The target is a winged helix-turn-helix domain-containing protein from an unclassified Polynucleobacter, possibly just one domain of it. The site is a mostly helical surface formed by segments near both ends of the chain.

Target sequence: MMQYLSVFEALGNQTRLNAFNFIYRSGQNGARPKDIIEQYGLDSGTLDFHLKKLMAVNLITLRKGGTKGRYFPNQDLPKGLNQLFAEELLPH

Starting nanobody (VHH): QVQLQQSGGGLVQAGGSLRLSCAASGRTSSIVIMGWFRQAPGKEREFVGGIWWSDGSTTYADSVRGRFTISRDDAKATVYLQMNSLKPEDTAVYYCATLERQRRGGVLSLYVIWGQGTQVTVSS

Computed backbone of the complex, before any changes:
Amino acid sequence: MMQYLSVFEALGNQTRLNAFNFIYRSGQNGARPKDIIEQYGLDSGTLDFHLKKLMAVNLITLRKGGTKGRYFPNQDLPKGLNQLFAEELLPH
Amino acid sequence: QVQLQQSGGGLVQAGGSLRLSCAASGRTSSIVIMGWFRQAPGKEREFVGGIWWSDGSTTYADSVRGRFTISRDDAKATVYLQMNSLKPEDTAVYYCATLERQRRGGVLSLYVIWGQGTQVTVSS
Repeated sequence: MMQYLSVFEALGNQTRLNAFNFIYRSGQNGARPKDIIEQYGLDSGTLDFHLKKLMAVNLITLRKGGTKGRYFPNQDLPKGLNQLFAEELLPH
Repeated sequence: QVQLQQSGGGLVQAGGSLRLSCAASGRTSSIVIMGWFRQAPGKEREFVGGIWWSDGSTTYADSVRGRFTISRDDAKATVYLQMNSLKPEDTAVYYCATLERQRRGGVLSLYVIWGQGTQVTVSS
């Protein structure tokens, strides 16, 4: 119950939604903050604020590998949210 | 794309009830979640409640829990907000919203689609 409230509130901000979209589509490769900044013309402070919000609701995780971290979609995304991204898996 | 058309609302005495409707049209097969938000003058927009389309499960903000109920009509692609035991503090413009996938410039993204808003006024 409370999980859905947090998720919808978090995705109701377009900048935060754009960042989540980028991270989700990066899949197993992960997303570097600098690539998100370049794609959407954000400053790093603004992006950092939104990434922290997405982590707080368990939509993304931060993993460090080598010299810098990457953000990944959480494997336990809410059930309904997974349906939003299943478009490419619906051939019919 | 999805369009949301709201109806209902108006003026009601404290303790009364209203039912808001939000009808989706266009690509309604892509609806996954619908929600209600409200914004009172001079305040930030706040989440009221939402419904997952797949199983009908609902979530409510603490301020409305037990008084407001969200339901849906799958055939009409319509969501309802039943507001009972209304208080003057519930006075606001109410918006329905959904998430929609759109491809723009080759990039698949999610957008929040908003209804036009409807005024609810609760007099003491």

All structures here are modelled, and every verdict on binding is a prediction drawn from them rather than a measurement. Numbering runs sequentially along each chain and follows no antibody scheme.

At the start, binder I33, F37 and L99 gather around target F8, while binder L110 rests against target L17, L84 and F85. In CDR3, R101 and R103 form salt bridges with target E87 and E88, respectively.

Round 1 makes T58M, which is predicted to bind about as well as the starting design and is not kept. Neither side chain at this CDR2 position holds a stable contact with the target. The pose shifts and binder W114 reaches target G12, with no evident benefit.

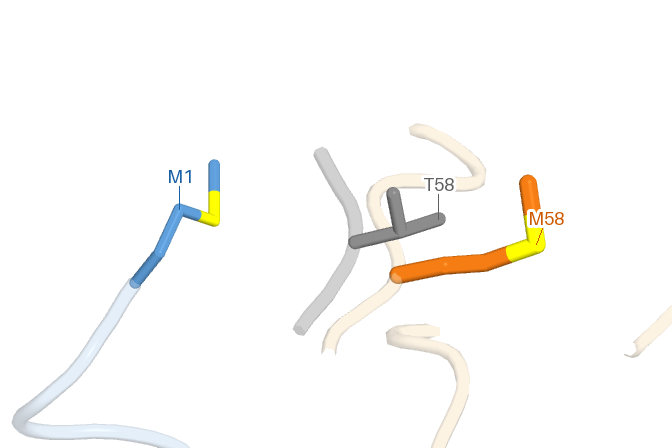
T58M near target M1, with the old side chain in gray, the new one in orange and the target in blue. In every panel, a dashed line is a polar contact in that particular model; only those that persist from model to model count as bonds in the text.

With T58H in round 2, computed affinity is again about the same. Histidine only grazes target M1. Elsewhere, binder V112 gains a backbone hydrogen bond to target Q14 and binder W114 meets target G12, but the starting design stays in place.

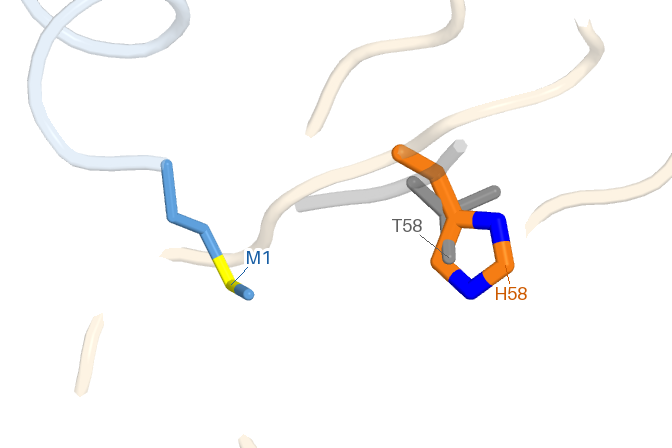
T58H shown with target M1.

Round 3 tries V32Y in CDR1, with no real difference to predicted binding. Valine touches target G80, Q83 and L84, whereas tyrosine keeps only Q83 and L84. The ring appears to add nothing useful, and valine stays.

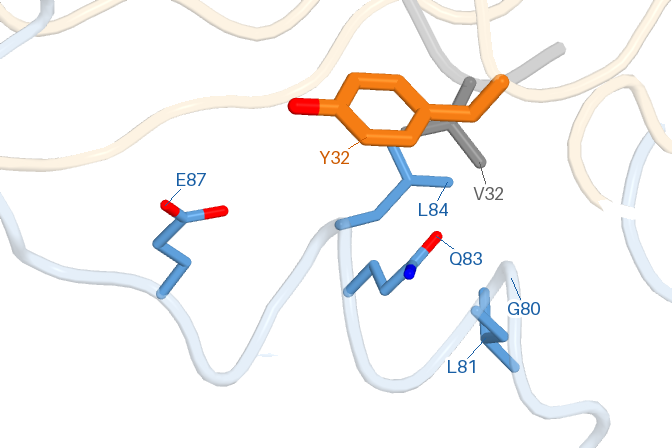
V32Y beside target G80, Q83 and L84.

In round 4, I33L+S57R+V112L gives a stronger predicted binder and becomes the best design so far. Binder L33 and L112 sit against target F8 and G12, as their predecessors did. In CDR2, R57 lies against target Y4, which serine only brushed, and binder L99 picks up target L17. A closer fit may explain the gain, but no single substitution can take the credit.

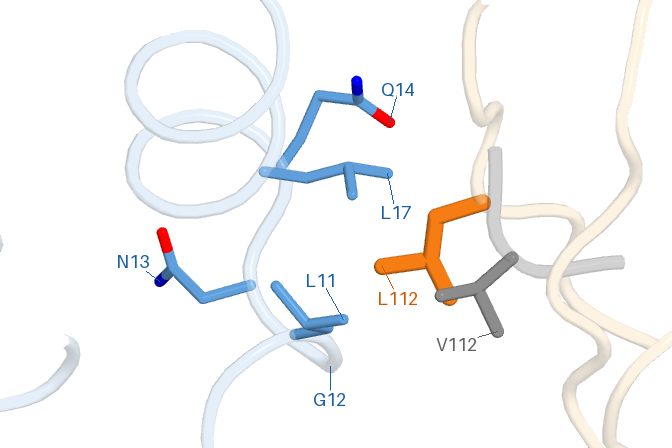
V112L among target L11, G12, N13, Q14 and L17.

Round 5 introduces L33E+L108I+L112T, and modelled affinity is lower than for the best design so far. Binder E33 stays on target F8 and adds hydrogen bonds to its backbone and to target S6. Binder I108 loses leucine's faint touch on target L84, F85 and L90, while binder T112 leaves target G12 and only skims F8. The pose also shifts. Polar groups beside a hydrophobic patch may cost more than their bonds repay, though the effects cannot be separated. The set is dropped.

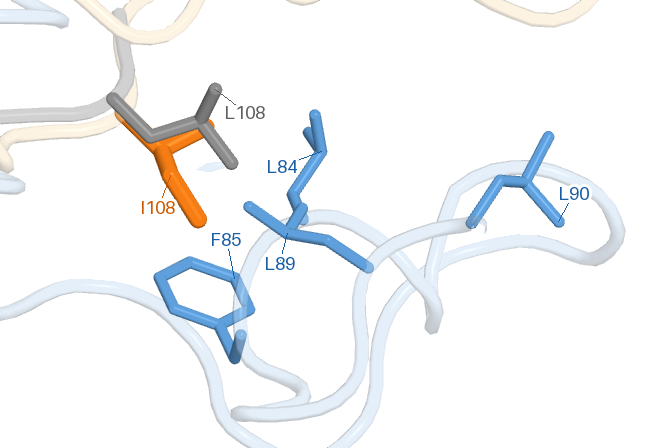
L108I with target L84, F85, L89 and L90.

L99V, in round 6, brings a predicted gain in binding and is carried forward. This CDR3 residue keeps target L11 and L17 and trades F8 for L84, while binder W52 and T59 move onto target F8. Further along CDR3, contacts with target N21 and R25 are lost. Perhaps the smaller hydrophobic side chain lets its neighbours settle more comfortably.

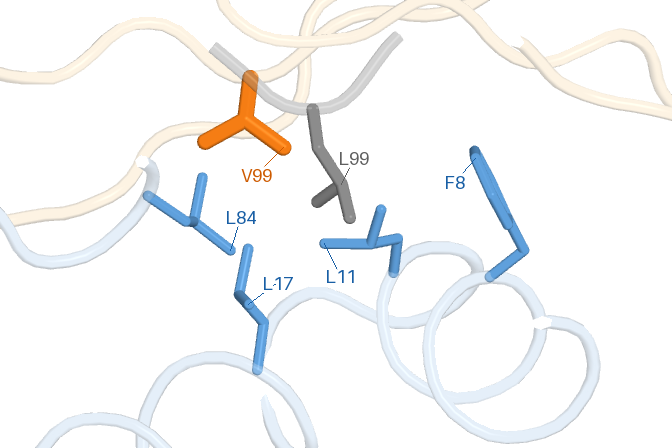
L99V among target F8, L11, L17 and L84.

Round 7's R101K is expected to bind more weakly than the best design so far, so arginine stays. Arginine hydrogen-bonds to the target backbone at Q83 and A86 and lies against L84 and L90. Lysine bonds to the backbone at Q83 and L84 and still touches L84, but misses L90. Binder L108 also loses target F85. Lysine's small tip may cover this surface less well than a broad, flat guanidinium group.

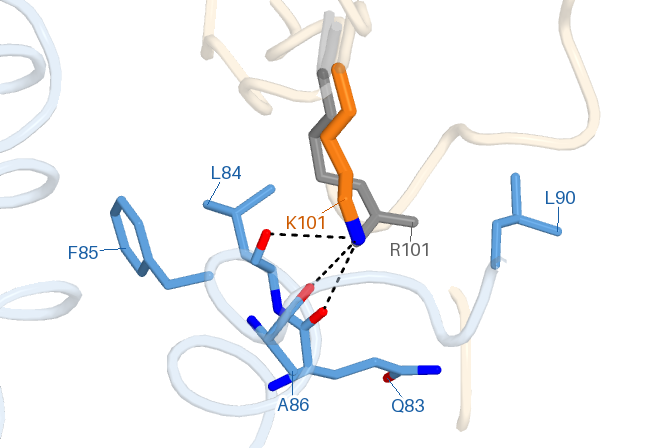
R101K beside target Q83, L84, A86 and L90.

For T59R in round 8, computed affinity is far lower, and the substitution is discarded. In CDR2, threonine touches target Y4 and F8, while arginine touches Y4 and L5. Binder W52 also comes off target F8 and binder V99 off target L17, although CDR3 gains contacts with target F20, N21 and R25. The long, charged side chain plausibly disturbs the fit around F8.

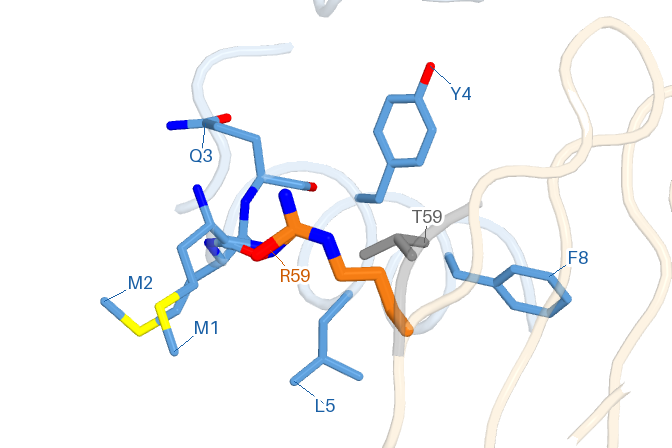
T59R with the target's N-terminal residues, including Y4, L5 and F8.

Round 9 makes R57K, which leaves predicted binding essentially unchanged. Both side chains rest on target Y4, suggesting that either long, basic residue serves in this pose. R57 is retained.

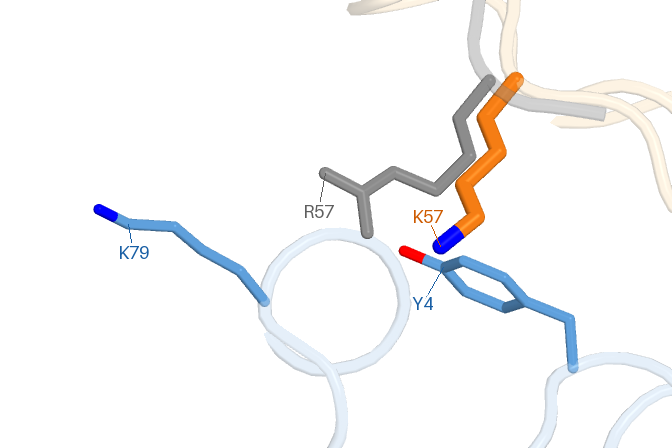
R57K with target Y4 and K79.

In round 10, L110Y is modelled as a weaker binder and is set aside. Tyrosine keeps this CDR3 position's contacts with target Q14, L17, N21, L84 and F85, and even adds hydrogen bonds to the backbone of L84 and F85. However, binder L108 loses target F85 and binder V32 loses target Q83. The ring may be too bulky, and new hydrogen bonds need not pay for displaced neighbours.

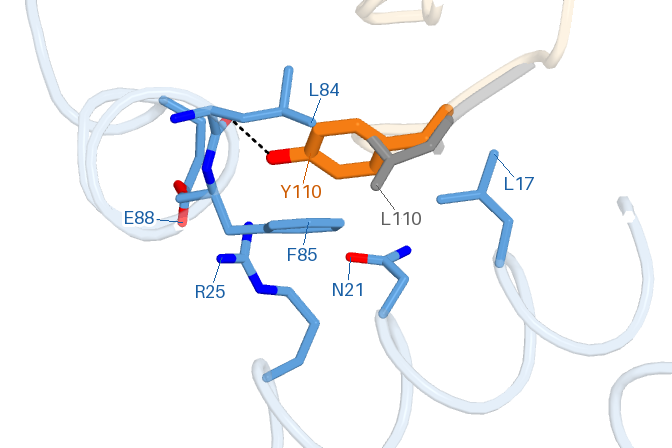
L110Y among target L17, N21, L84 and F85.

Round 11 combines M34F+R57E+V107Y, with predicted affinity about level with the best design so far. Binder position 34 only skims target F8 either way, and binder E57 largely lets go of target Y4. Binder Y107 leans on target R25, which valine hardly reached, and hydrogen-bonds to target N21 and Y40. Gains and losses may cancel, and none of these is kept.

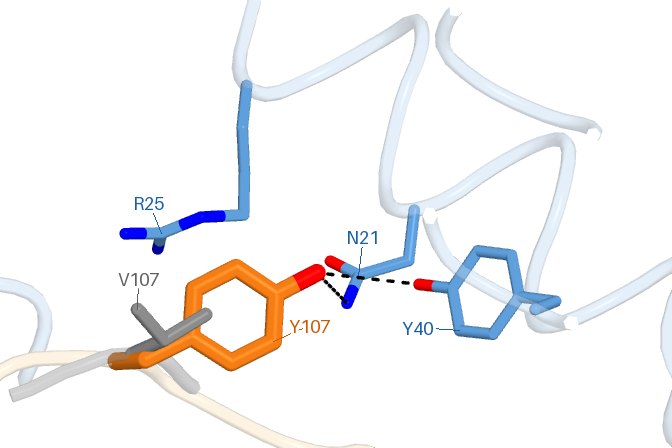
V107Y with target N21, R25 and Y40.

For V99T+R101K+L112Q in round 12, the consequence is a large loss in computed binding. The pose shifts, and binder T99 touches target F8 instead of L11, L17 and L84. Binder K101 retains only target L84, without arginine's hydrogen bonds. Binder Q112 gives up the target stretch from L11 to Q14 and merely brushes L5. R101K was already unfavourable alone, and making hydrophobic positions polar probably adds to the damage. The set is rejected.

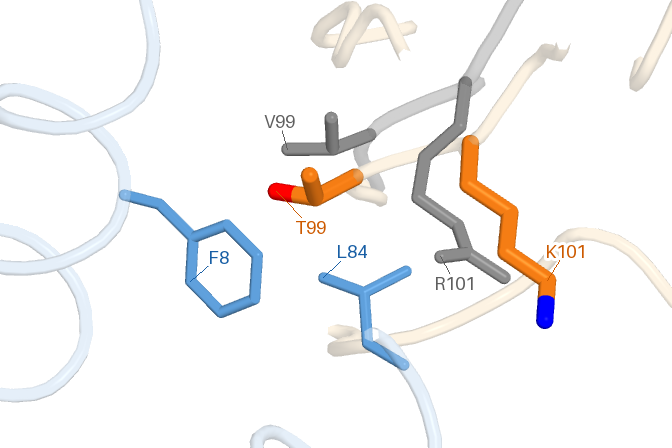
R101K and V99T near target F8 and L84, with the old binder laid onto the new pose.

Round 13's I51Y is predicted to be about equally effective and is not adopted. Either side chain at this CDR2 position scarcely reaches target F8. Binder T59 slides from target F8 to L5 at no apparent cost, so that same exchange is unlikely to explain round 8 alone.

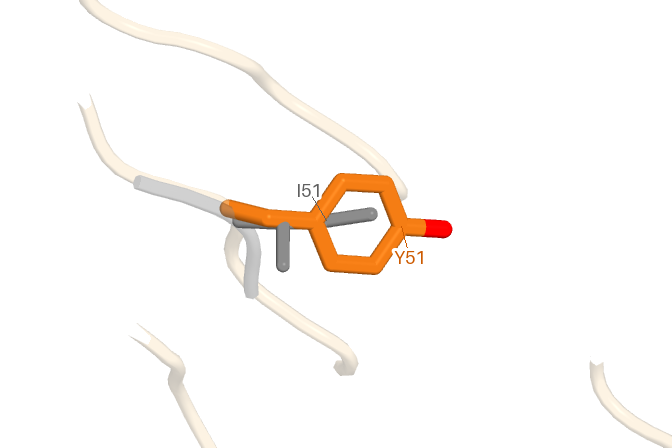
I51Y, with no target residue close enough to be drawn.

With R101Y in round 14, modelled affinity is far higher, making this the best design so far. Tyrosine keeps target L84 but gives up L90 and arginine's backbone hydrogen bonds. The pose shifts, so that binder D55 forms a salt bridge with target K79, binder R57 bonds to the K79 backbone, and binder V99 meets target F8. Binder V32 and S54 release target Q83, and binder W52 leaves F8. The tyrosine's own contacts do not explain the gain, which may come from the repositioning.

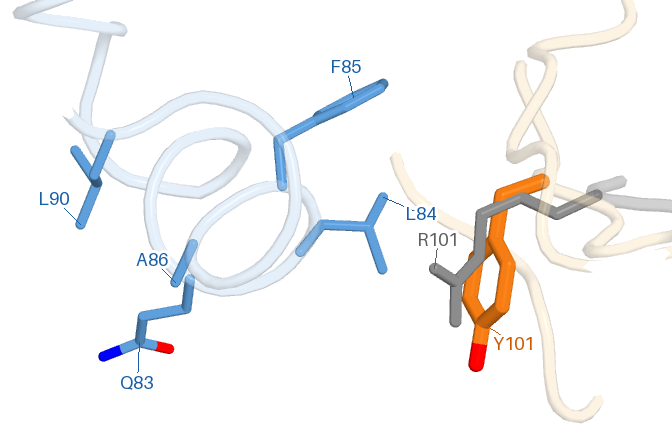
R101Y beside target Q83, L84, A86 and L90.

Round 15 tries W52R, a far weaker binder by prediction, so tryptophan stays. In CDR2, W52 covers target V7, G80 and L81. The variant cannot be placed reliably on the target, so its contacts are unknown, but a flexible, charged side chain is probably a poor match for this nonpolar patch.

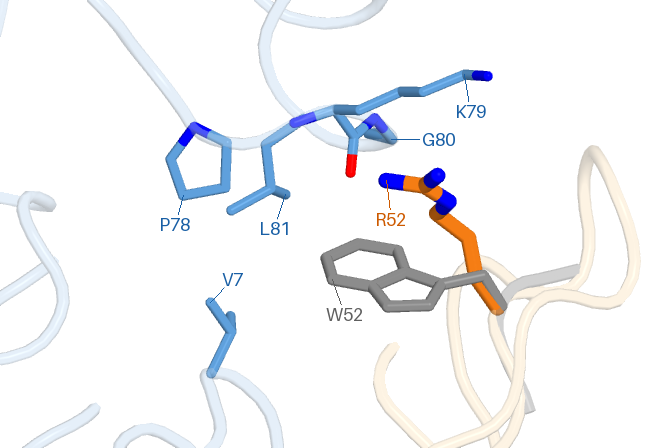
W52R laid onto the earlier design's pose, near target V7, G80 and L81.

R57S in round 16 restores the starting residue, and expected affinity is far lower. Arginine hydrogen-bonds to the backbone of target K79 despite the nearby like charge, whereas serine makes no lasting contact. Binder T59 gains target Y4, evidently too little to compensate. Reach seems to matter in this pose, and R57 remains.

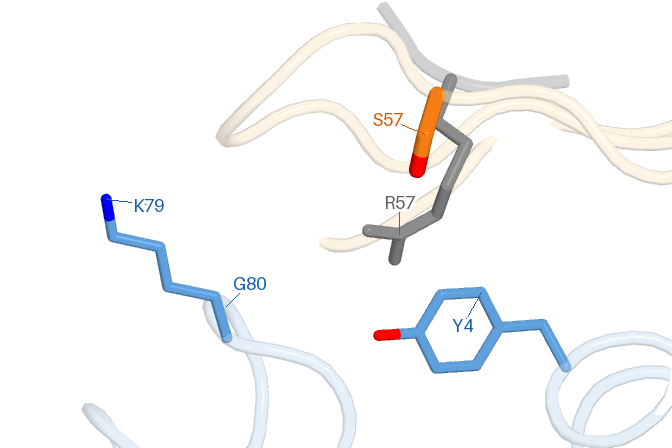
R57S with target Y4, K79 and G80.

Round 17 makes Y101H, with a large predicted loss in binding, and is not kept. Histidine only grazes target L84, where tyrosine sat firmly. Binder D55 and R57 lose their bonds to target K79, while binder F47, W52 and R57 pick up target L5 or Y4. The smaller, more polar ring appears unable to support the arrangement that tyrosine allows.

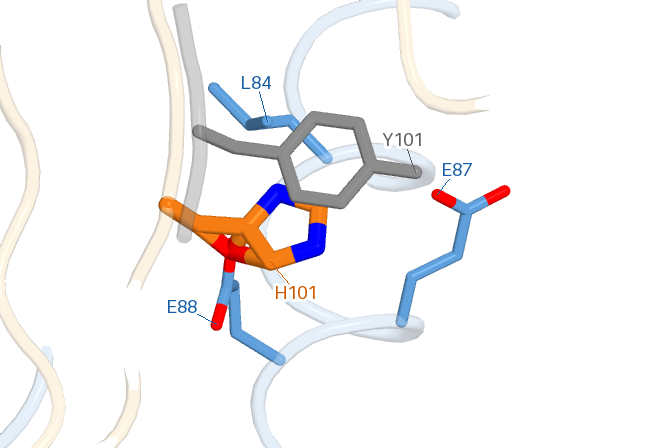
Y101H beside target L84, E87 and E88.

The best design overall comes from round 14 and carries I33L+S57R+L99V+R101Y+V112L. It is predicted to bind far better than the start, and its interface is modelled with confidence.

Final sequence: QVQLQQSGGGLVQAGGSLRLSCAASGRTSSIVLMGWFRQAPGKEREFVGGIWWSDGRTTYADSVRGRFTISRDDAKATVYLQMNSLKPEDTAVYYCATVEYQRRGGVLSLYLIWGQGTQVTVSS

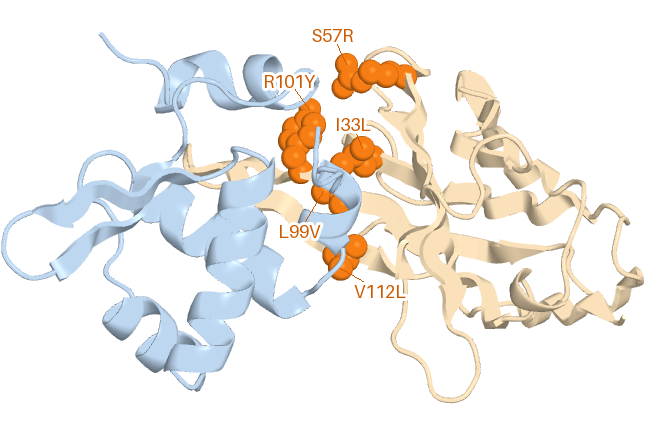
The whole final complex, with the target in pale blue, the binder in pale orange and side chains that differ from the start as orange spheres.

For this target, the predictions favor a hydrophobic centre with polar contacts around it. Binder L33, F37, F47, A97 and V99 surround target F8, with valine preferred over leucine at 99. Binder W52 covers target V7, G80 and L81, and tyrosine is the best residue tried at binder position 101, against target L84. Binder leucines 108, 110 and 112 span the target surface from L84 and F85 through L17 and F20 to G12. The polar contacts call for an acidic D55 and a long, hydrogen-bonding R57 on the binder facing target K79, and a basic R103 facing target E88.

On the binder, the predictions argue against arginine at 52 or 59, lysine or histidine at 101, tyrosine at 110, and serine at 57 once Y101 is present. Polar residues at 33, 99 and 112 also look unfavourable, though they were tried only in combinations. The substitutions tried at 32, 51 and 58 make little difference to predicted binding.